Side-chain changes in a minibinder against a Required for excision 1-B domain-containing protein

The starting design is a 72-residue minibinder with three helices, and it has no well-defined position on its target, the Required for excision 1-B domain-containing protein of Leptobrachium leishanense. All structures and binding effects described here are inferred by computation, not measured.

Target sequence: MPCDVHVDNDFRQLIQRFYELQTERVEAYRLFDEGHHAYLKSGPHYDFIQYRQLVHEITKAFNGINKELIQMKDRLREVYDRSDLSEHLEKMQEMEKEKLELTARLQIAKQNSQDHPNQEDYKEEVQILKHK

Starting sequence: NSSSSSLSKLLEKLVESVKKLASKTKDPEEILEVVEEALEEIYEEAGGEISPEDLRRLRHVAIYIRLSWVAQ

The predicted pose of the binder on its target:
Amino acid sequence: MPCDVHVDNDFRQLIQRFYELQTERVEAYRLFDEGHHAYLKSGPHYDFIQYRQLVHEITKAFNGINKELIQMKDRLREVYDRSDLSEHLEKMQEMEKEKLELTARLQIAKQNSQDHPNQEDYKEEVQILKHK
Amino acid sequence: NSSSSSLSKLLEKLVESVKKLASKTKDPEEILEVVEEALEEIYEEAGGEISPEDLRRLRHVAIYIRLSWVAQ
Repeated sequence: MPCDVHVDNDFRQLIQRFYELQTERVEAYRLFDEGHHAYLKSGPHYDFIQYRQLVHEITKAFNGINKELIQMKDRLREVYDRSDLSEHLEKMQEMEKEKLELTARLQIAKQNSQDHPNQEDYKEEVQILKHK
Repeated sequence: NSSSSSLSKLLEKLVESVKKLASKTKDPEEILEVVEEALEEIYEEAGGEISPEDLRRLRHVAIYIRLSWVAQ
């Protein structure tokens, strides 16, 4: 069926774009971590202005990725009749929300640990959050 | 130490401001602007009374709130 061949090609392109977005997400997390590390190294005169600029760019990147994923969820359900895959994307987005929240909590814990180097509670919190 | 009570009040103000405005909009970019405006307002109201450590904590919490809304 000619329609089946065209739909399969469009579907393959959607799946390829999904993996490209995951690659962009991994790179954004790497840059976020590197930028916070550089911010911590700029102490005791912490360069928060430069770090905040990085955070703005990271926020825009995650927002753009989320908007594309929402469009993909709608297309999977409405165009390809694949509500099963749309549900998997929904679950993935919830997991990414948790990971992003944990990343921010880890950054707070790292700042606390650097501010109080003799308090083992802060060092323990960093290790706990790192392994989640 | 005595500033921990002040930090708690500032955090409550930040959370309340975001919660109030978030009830009016679902747009993540509007929420990001609200969090930054609330933080700037807190800086101005408590300028000389916020320790550098508490200020760093407030700034990180503001980032956390912004990222939480983006992740929805």

Each step makes changes to the baseline, the best design so far, and is compared with it. Residues belong to the binder unless marked as the target's.

1. The first step changes E to S at position 53, R to K at 66 and S to I at 68, all in helix 3 and none with reliable starting contacts. Assuming the binder acquires these changes, the complex is predicted to be more stable, and they are kept. The binder now settles into place, with S53 against target D115, I68 against target E101 and K66 grazing target R52. Removing a negative charge beside the target aspartate plausibly helps, as may the larger nonpolar surface of isoleucine.

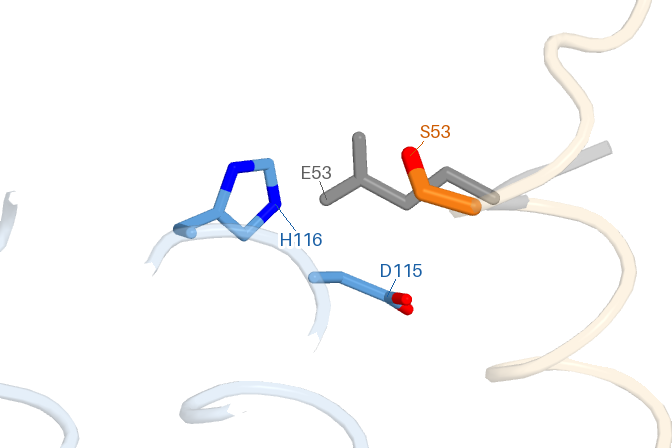
E to S at position 53, with the old side chain in gray, the new one in orange and target D115 and H116 in blue. These views use one predicted model apiece and draw its polar contacts as dashes; some don't hold up in repeat predictions, and the text doesn't count them.

2. This step changes H to I at position 60 and A to I at 71. H60 hydrogen-bonds to target H36 and lies against target Y39, Q107, I108 and Q111, while A71 meets target K97. The prediction is reduced binding, so the baseline stands. The variant cannot be placed reliably. Isoleucine cannot make histidine's hydrogen bond and may be too bulky at 71, but the two effects are not separated.

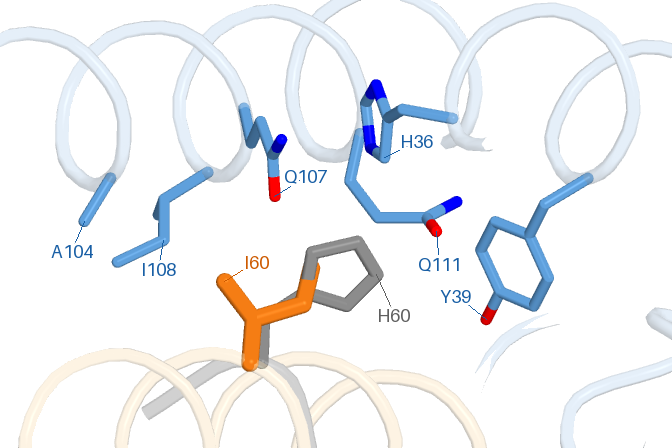
H to I at position 60, with target H36, Y39, Q107, I108 and Q111.

3. The changes are K to M at position 66 and Q to T at 72, in the terminal loop. K66 only brushes target R52, as Q72 does target N66 and K97. With this pair, predicted binding improves, and both are carried forward. M66 rests on target V55 and T72 on target K97. Elsewhere, L32 gains contact with target R52, I68 with target L100 and A71 with target F62. Uncharged methionine probably suits the nonpolar valine and may help the helix seat more closely.

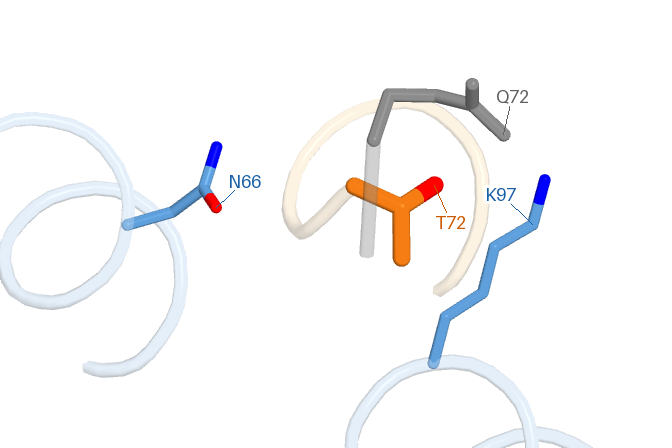
Q to T at position 72, with target N66 and K97.

4. Helix 3 receives I to A at position 65 and V to L at 70. I65 has no persistent target contact, whereas V70 lies against target T59 and N63. The computed outcome is strongly negative for binding, and the baseline is retained. No dependable placement remains. Trimming I65 might weaken the binder's own packing, though this step alone cannot assign the loss to either change.

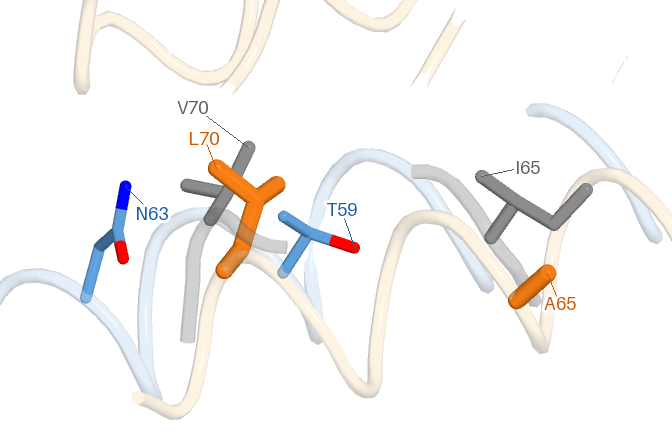
V to L at position 70 and I to A at 65, with target T59 and N63.

5. This variant combines L to A at position 21, P to A at 28, R to T at 57 and V to L at 70. L21 has no lasting target contact, P28 skims target H56, T59 and K60, R57 skims target N112, and V70 rests on target T59 and N63. Predicted affinity increases, and all four enter the baseline. T57 hydrogen-bonds to target N112, and S53 to target D115. L70 keeps target T59 and makes a backbone hydrogen bond with target N63. The new alanines add no contacts, and E36 loses its packing against target R52. The hydrogen bonds may explain the gain, and the acceptance of L70 points to A65 as the likelier problem in step 4.

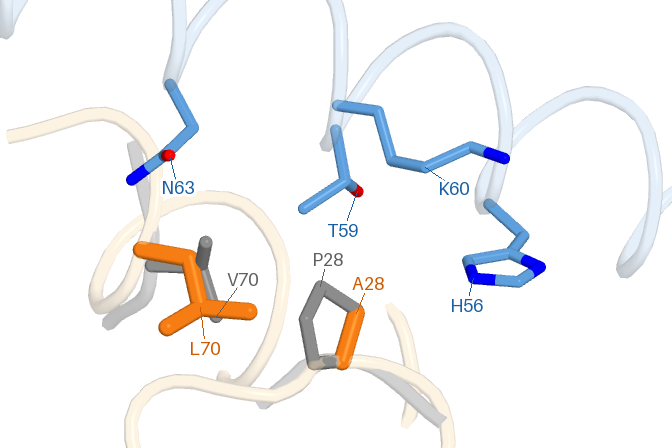
V to L at position 70 and P to A at 28, with target H56, T59, K60 and N63.

6. Next come S to R at position 53, T to H at 57 and A to V at 71. S53 hydrogen-bonds to target D115 and H116, T57 does so to target N112, and A71 sits against target F62. This form is predicted to perform far worse than the baseline and is dropped. It has no settled binding mode. All three side chains grow, so crowding and the loss of short polar contacts are plausible causes.

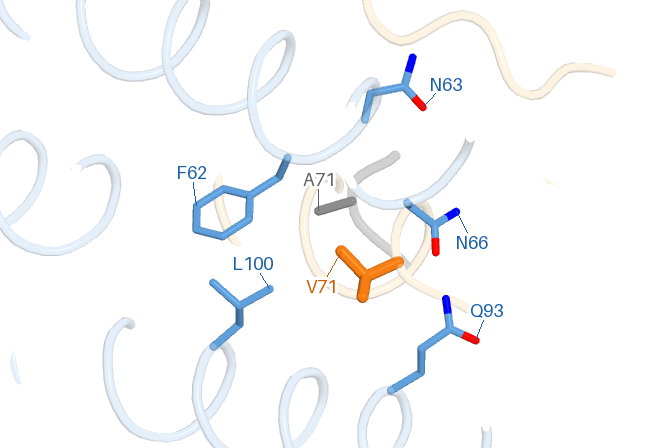
A to V at position 71, with target F62, N63, N66, Q93 and L100.

7. The changes R to W at position 59 and A to L at 71 replace residues resting on target F48 and F62, respectively. If the binder acquires both, the complex is expected to be much less stable, so neither is kept. Once again a larger residue at 71 accompanies the loss of a defined placement. This suggests little room beside target F62, although the bulky tryptophan could also be responsible.

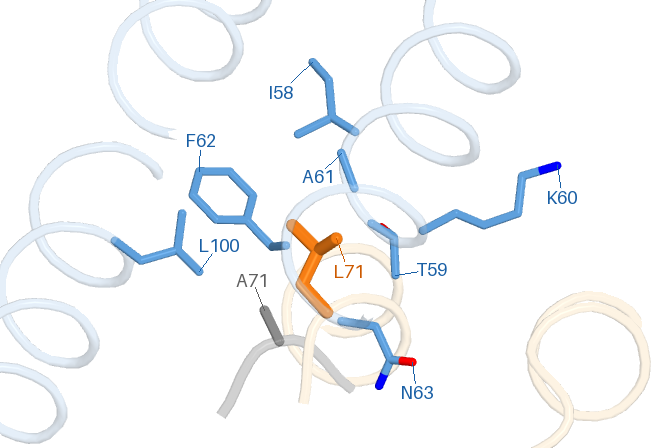
A to L at position 71, laid onto the earlier design's pose, with target residues including T59, F62, N63 and L100.

8. This step changes E to D at position 36, in helix 2, and I to L at 63. E36 forms a salt bridge with target R52, and I63 lies among target F48, Y51, R52 and V55. The prediction is enhanced binding, and the pair joins the baseline. D36 and L63 keep the same partners, so the contacts do not explain the gain. Leucine's greater preference for helices is one possibility.

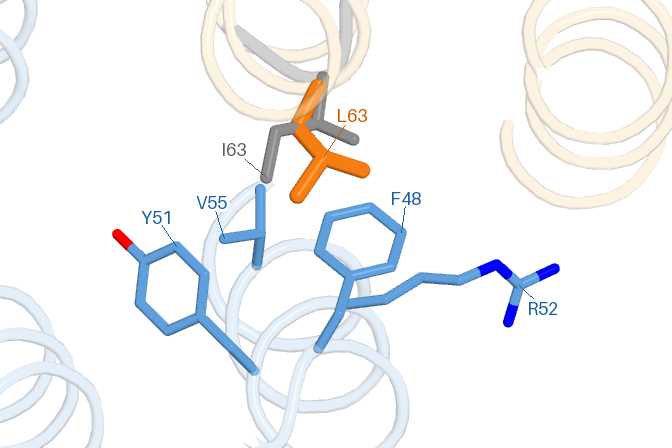
I to L at position 63, with target F48, Y51, R52 and V55.

9. The changes are L to F at position 39, L to M at 63 and I to V at 68. L39 grazes target F48, L63 occupies the target patch of F48, Y51, R52 and V55, and I68 meets target L100 and E101. With these, modelled binding weakens sharply, and the baseline stands. M63 keeps its partners and V68 adds target K97, but F39 has no steady contact. Elsewhere, L32 loses its packing with target R52, Y64 with target Y51 and L67 with target I58, suggesting that altered shapes disturb the wider fit.

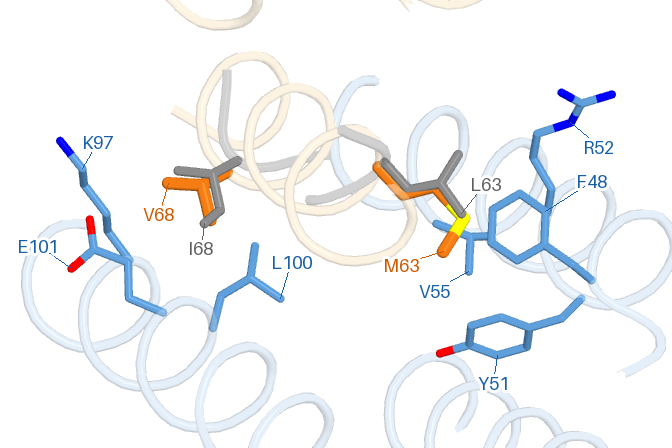
L to M at position 63 and I to V at 68, with target F48, Y51, R52, V55, K97, L100 and E101.

10. Here the changes are D to Y at position 36, S to V at 53, R to E at 56 and I to V at 68. D36 pairs with target R52, S53 hydrogen-bonds to target D115 and H116, and I68 touches target L100 and E101. R56 forms a salt bridge with target D115 and lies along target Y46 and Q111. The computed outcome is strongly negative for binding, and the set is discarded. The binder loses its defined position, probably because both salt bridges are removed and E56 brings a like charge toward target D115.

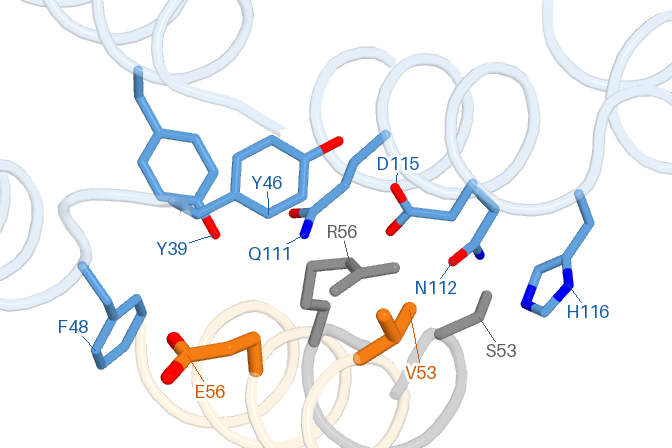
R to E at position 56 and S to V at 53, with target residues including Y46, Q111, D115 and H116.

11. This variant carries L to Q at position 32 and L to M at 63. L32 leans on target R52 and H56, and L63 on the patch around target Y51. Predicted affinity falls far below the baseline, which is retained. Q32 only brushes the leucine's partners. M63 keeps its contacts, but H60 loses target H36 and Q111, and Y64 no longer packs against target Y51. That last loss occurs in both M63 variants, hinting that methionine unsettles its neighbour, although polar Q32 may contribute.

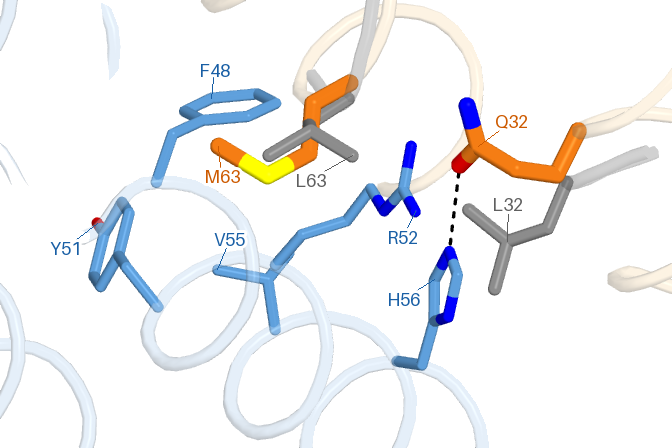
L to M at position 63 and L to Q at 32, with target F48, Y51, R52, V55 and H56.

12. The changes are L to Y at position 11, L to I at 32 and T to N at 72. L11 has no regular target partner, L32 contacts target R52 and H56, and T72 contacts target K97. This form is predicted to perform worse than the baseline and is set aside. Y11 gains no partner, N72 adds a backbone hydrogen bond with target N66, and I32 keeps only target H56. Lost packing on target R52 may outweigh the new bond.

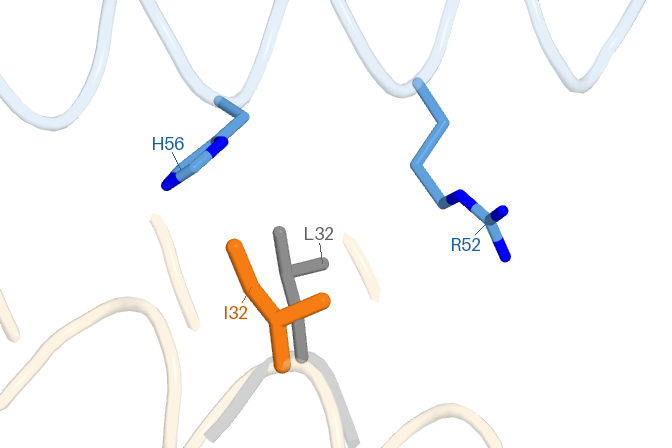
L to I at position 32, with target R52 and H56.

13. This step changes E to I at position 29, L to H at 39, L to S at 63 and I to Q at 68. E29 rests on target H56, L39 skims target F48, L63 covers the patch around target Y51, and I68 meets target L100 and E101. Should the binder acquire all four, the modelled complex is much less stable, so none is kept. No clear placement survives, probably because polar residues at 63 and 68 give up hydrophobic packing.

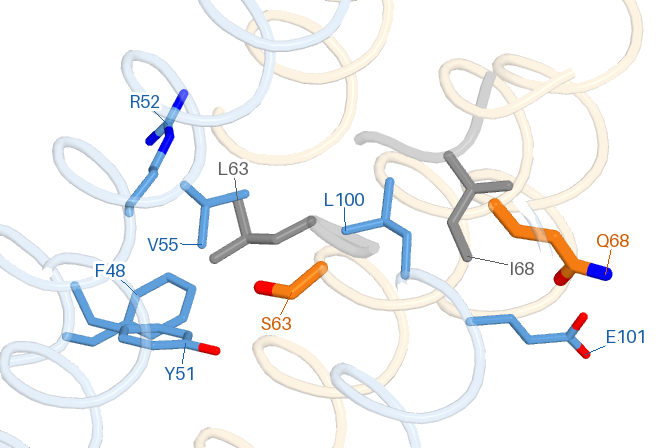
L to S at position 63 and I to Q at 68, with target F48, Y51, R52, V55, L100 and E101.

14. Helix 3 receives H to Q at position 60, L to I at both 63 and 67, and I to L at 68. H60 hydrogen-bonds to target H36, L67 lies against target F32, I58, T59 and L100, and L63 and I68 sit as before. The prediction is greatly reduced binding, and the baseline stands. The variant has no reliable placement. Since earlier baselines tolerate I63, the other changes, or their combination with it, more likely account for this.

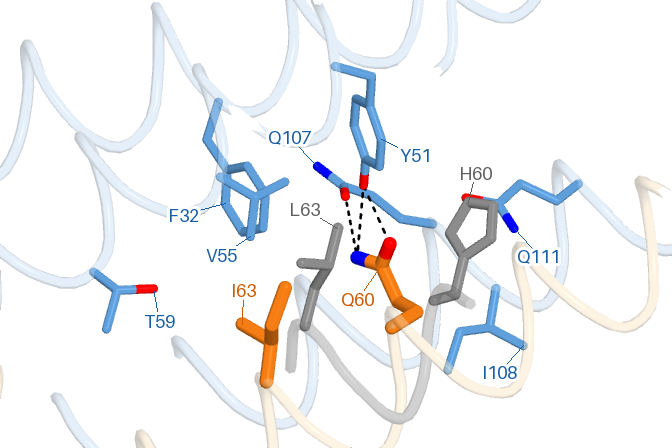
H to Q at position 60 and L to I at 63, with target F32, Y51, V55, T59, Q107, I108 and Q111.

15. The changes are L to E at position 7 and H to L at 60. L7 has no stable target contact, while H60 bonds to target H36 and touches target Y39, I108 and Q111. With both, predicted binding weakens, and neither is kept. E7 gains no partner. L60 preserves the packing and adds target Y51 but lacks the hydrogen bond. S53 also loses its bond to target D115, R56 its contact with target Q111, and L63 its contact with target Y51. Packing alone seems not to replace histidine, though an effect of E7 is not excluded.

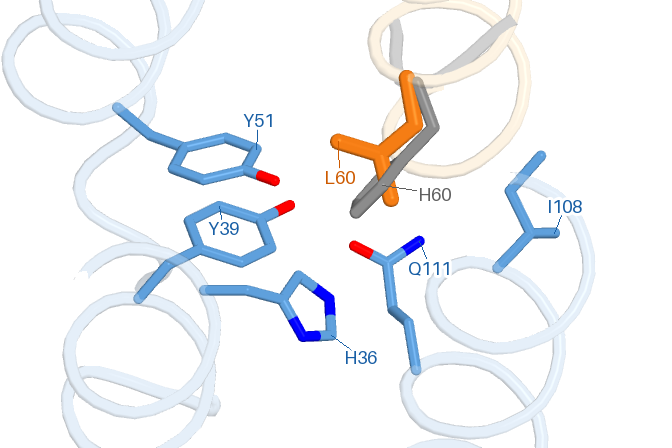
H to L at position 60, with target H36, Y39, Y51, I108 and Q111.

16. This step changes L to N at position 39, S to Q at 53, L to I at 63 and A to R at 71. L39 grazes target F48, S53 bonds to target D115 and H116, L63 covers the patch around target Y51, and A71 meets target F62. The computed outcome is strongly negative for binding, and the baseline is unchanged. The binder finds no definite position, consistent with crowding at 53 and 71, though neither change is isolated.

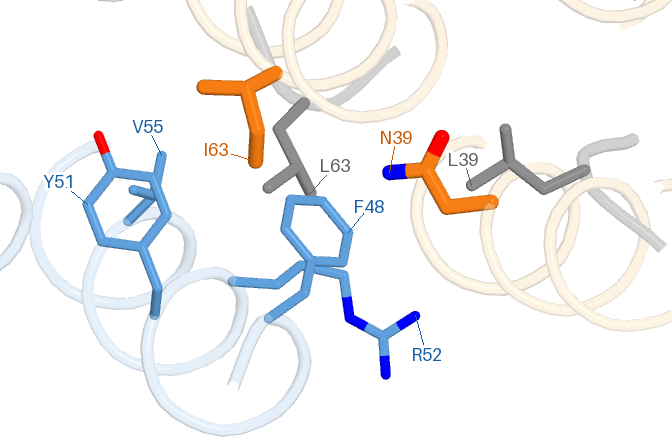
L to I at position 63 and L to N at 39, with target F48, Y51, R52 and V55.

The best design is that of step 8, which also carries the changes of steps 1, 3 and 5. It is predicted to bind far better than the start, and its interface is modelled with confidence.

Final sequence: NSSSSSLSKLLEKLVESVKKAASKTKDAEEILEVVDEALEEIYEEAGGEISPSDLRTLRHVALYIMLIWLAT

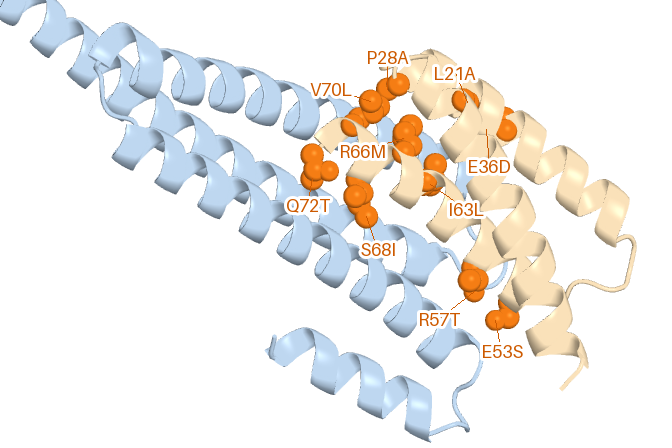
The final complex, with the target in pale blue, the binder in pale orange and side chains that differ from the start as orange spheres.

The predictions favor an interface carried by helix 3. Its nonpolar face sets L63 against target F48, Y51 and V55, L67 against target F32 and I58, I68 against target L100, and M66 and L70 against target T59. Beside these, it favors rings that both pack and hydrogen-bond: H60 with target H36, and Y64, which is never varied, with target Y51 and Q107. At one end, small polar S53 and positive R56 complement target D115. At the other, small A71 fits against target F62 and T72 meets target K97. Helix 2 supports the interface with nonpolar L32 and acidic D36 at target R52.

Because every step combines changes, preferences at single positions remain inferences. Within that limit, the predictions disfavor larger residues at 53 and 71, negative charge near target D115, replacement of H60 or L32, methionine or serine at 63, and trimming I65 to alanine.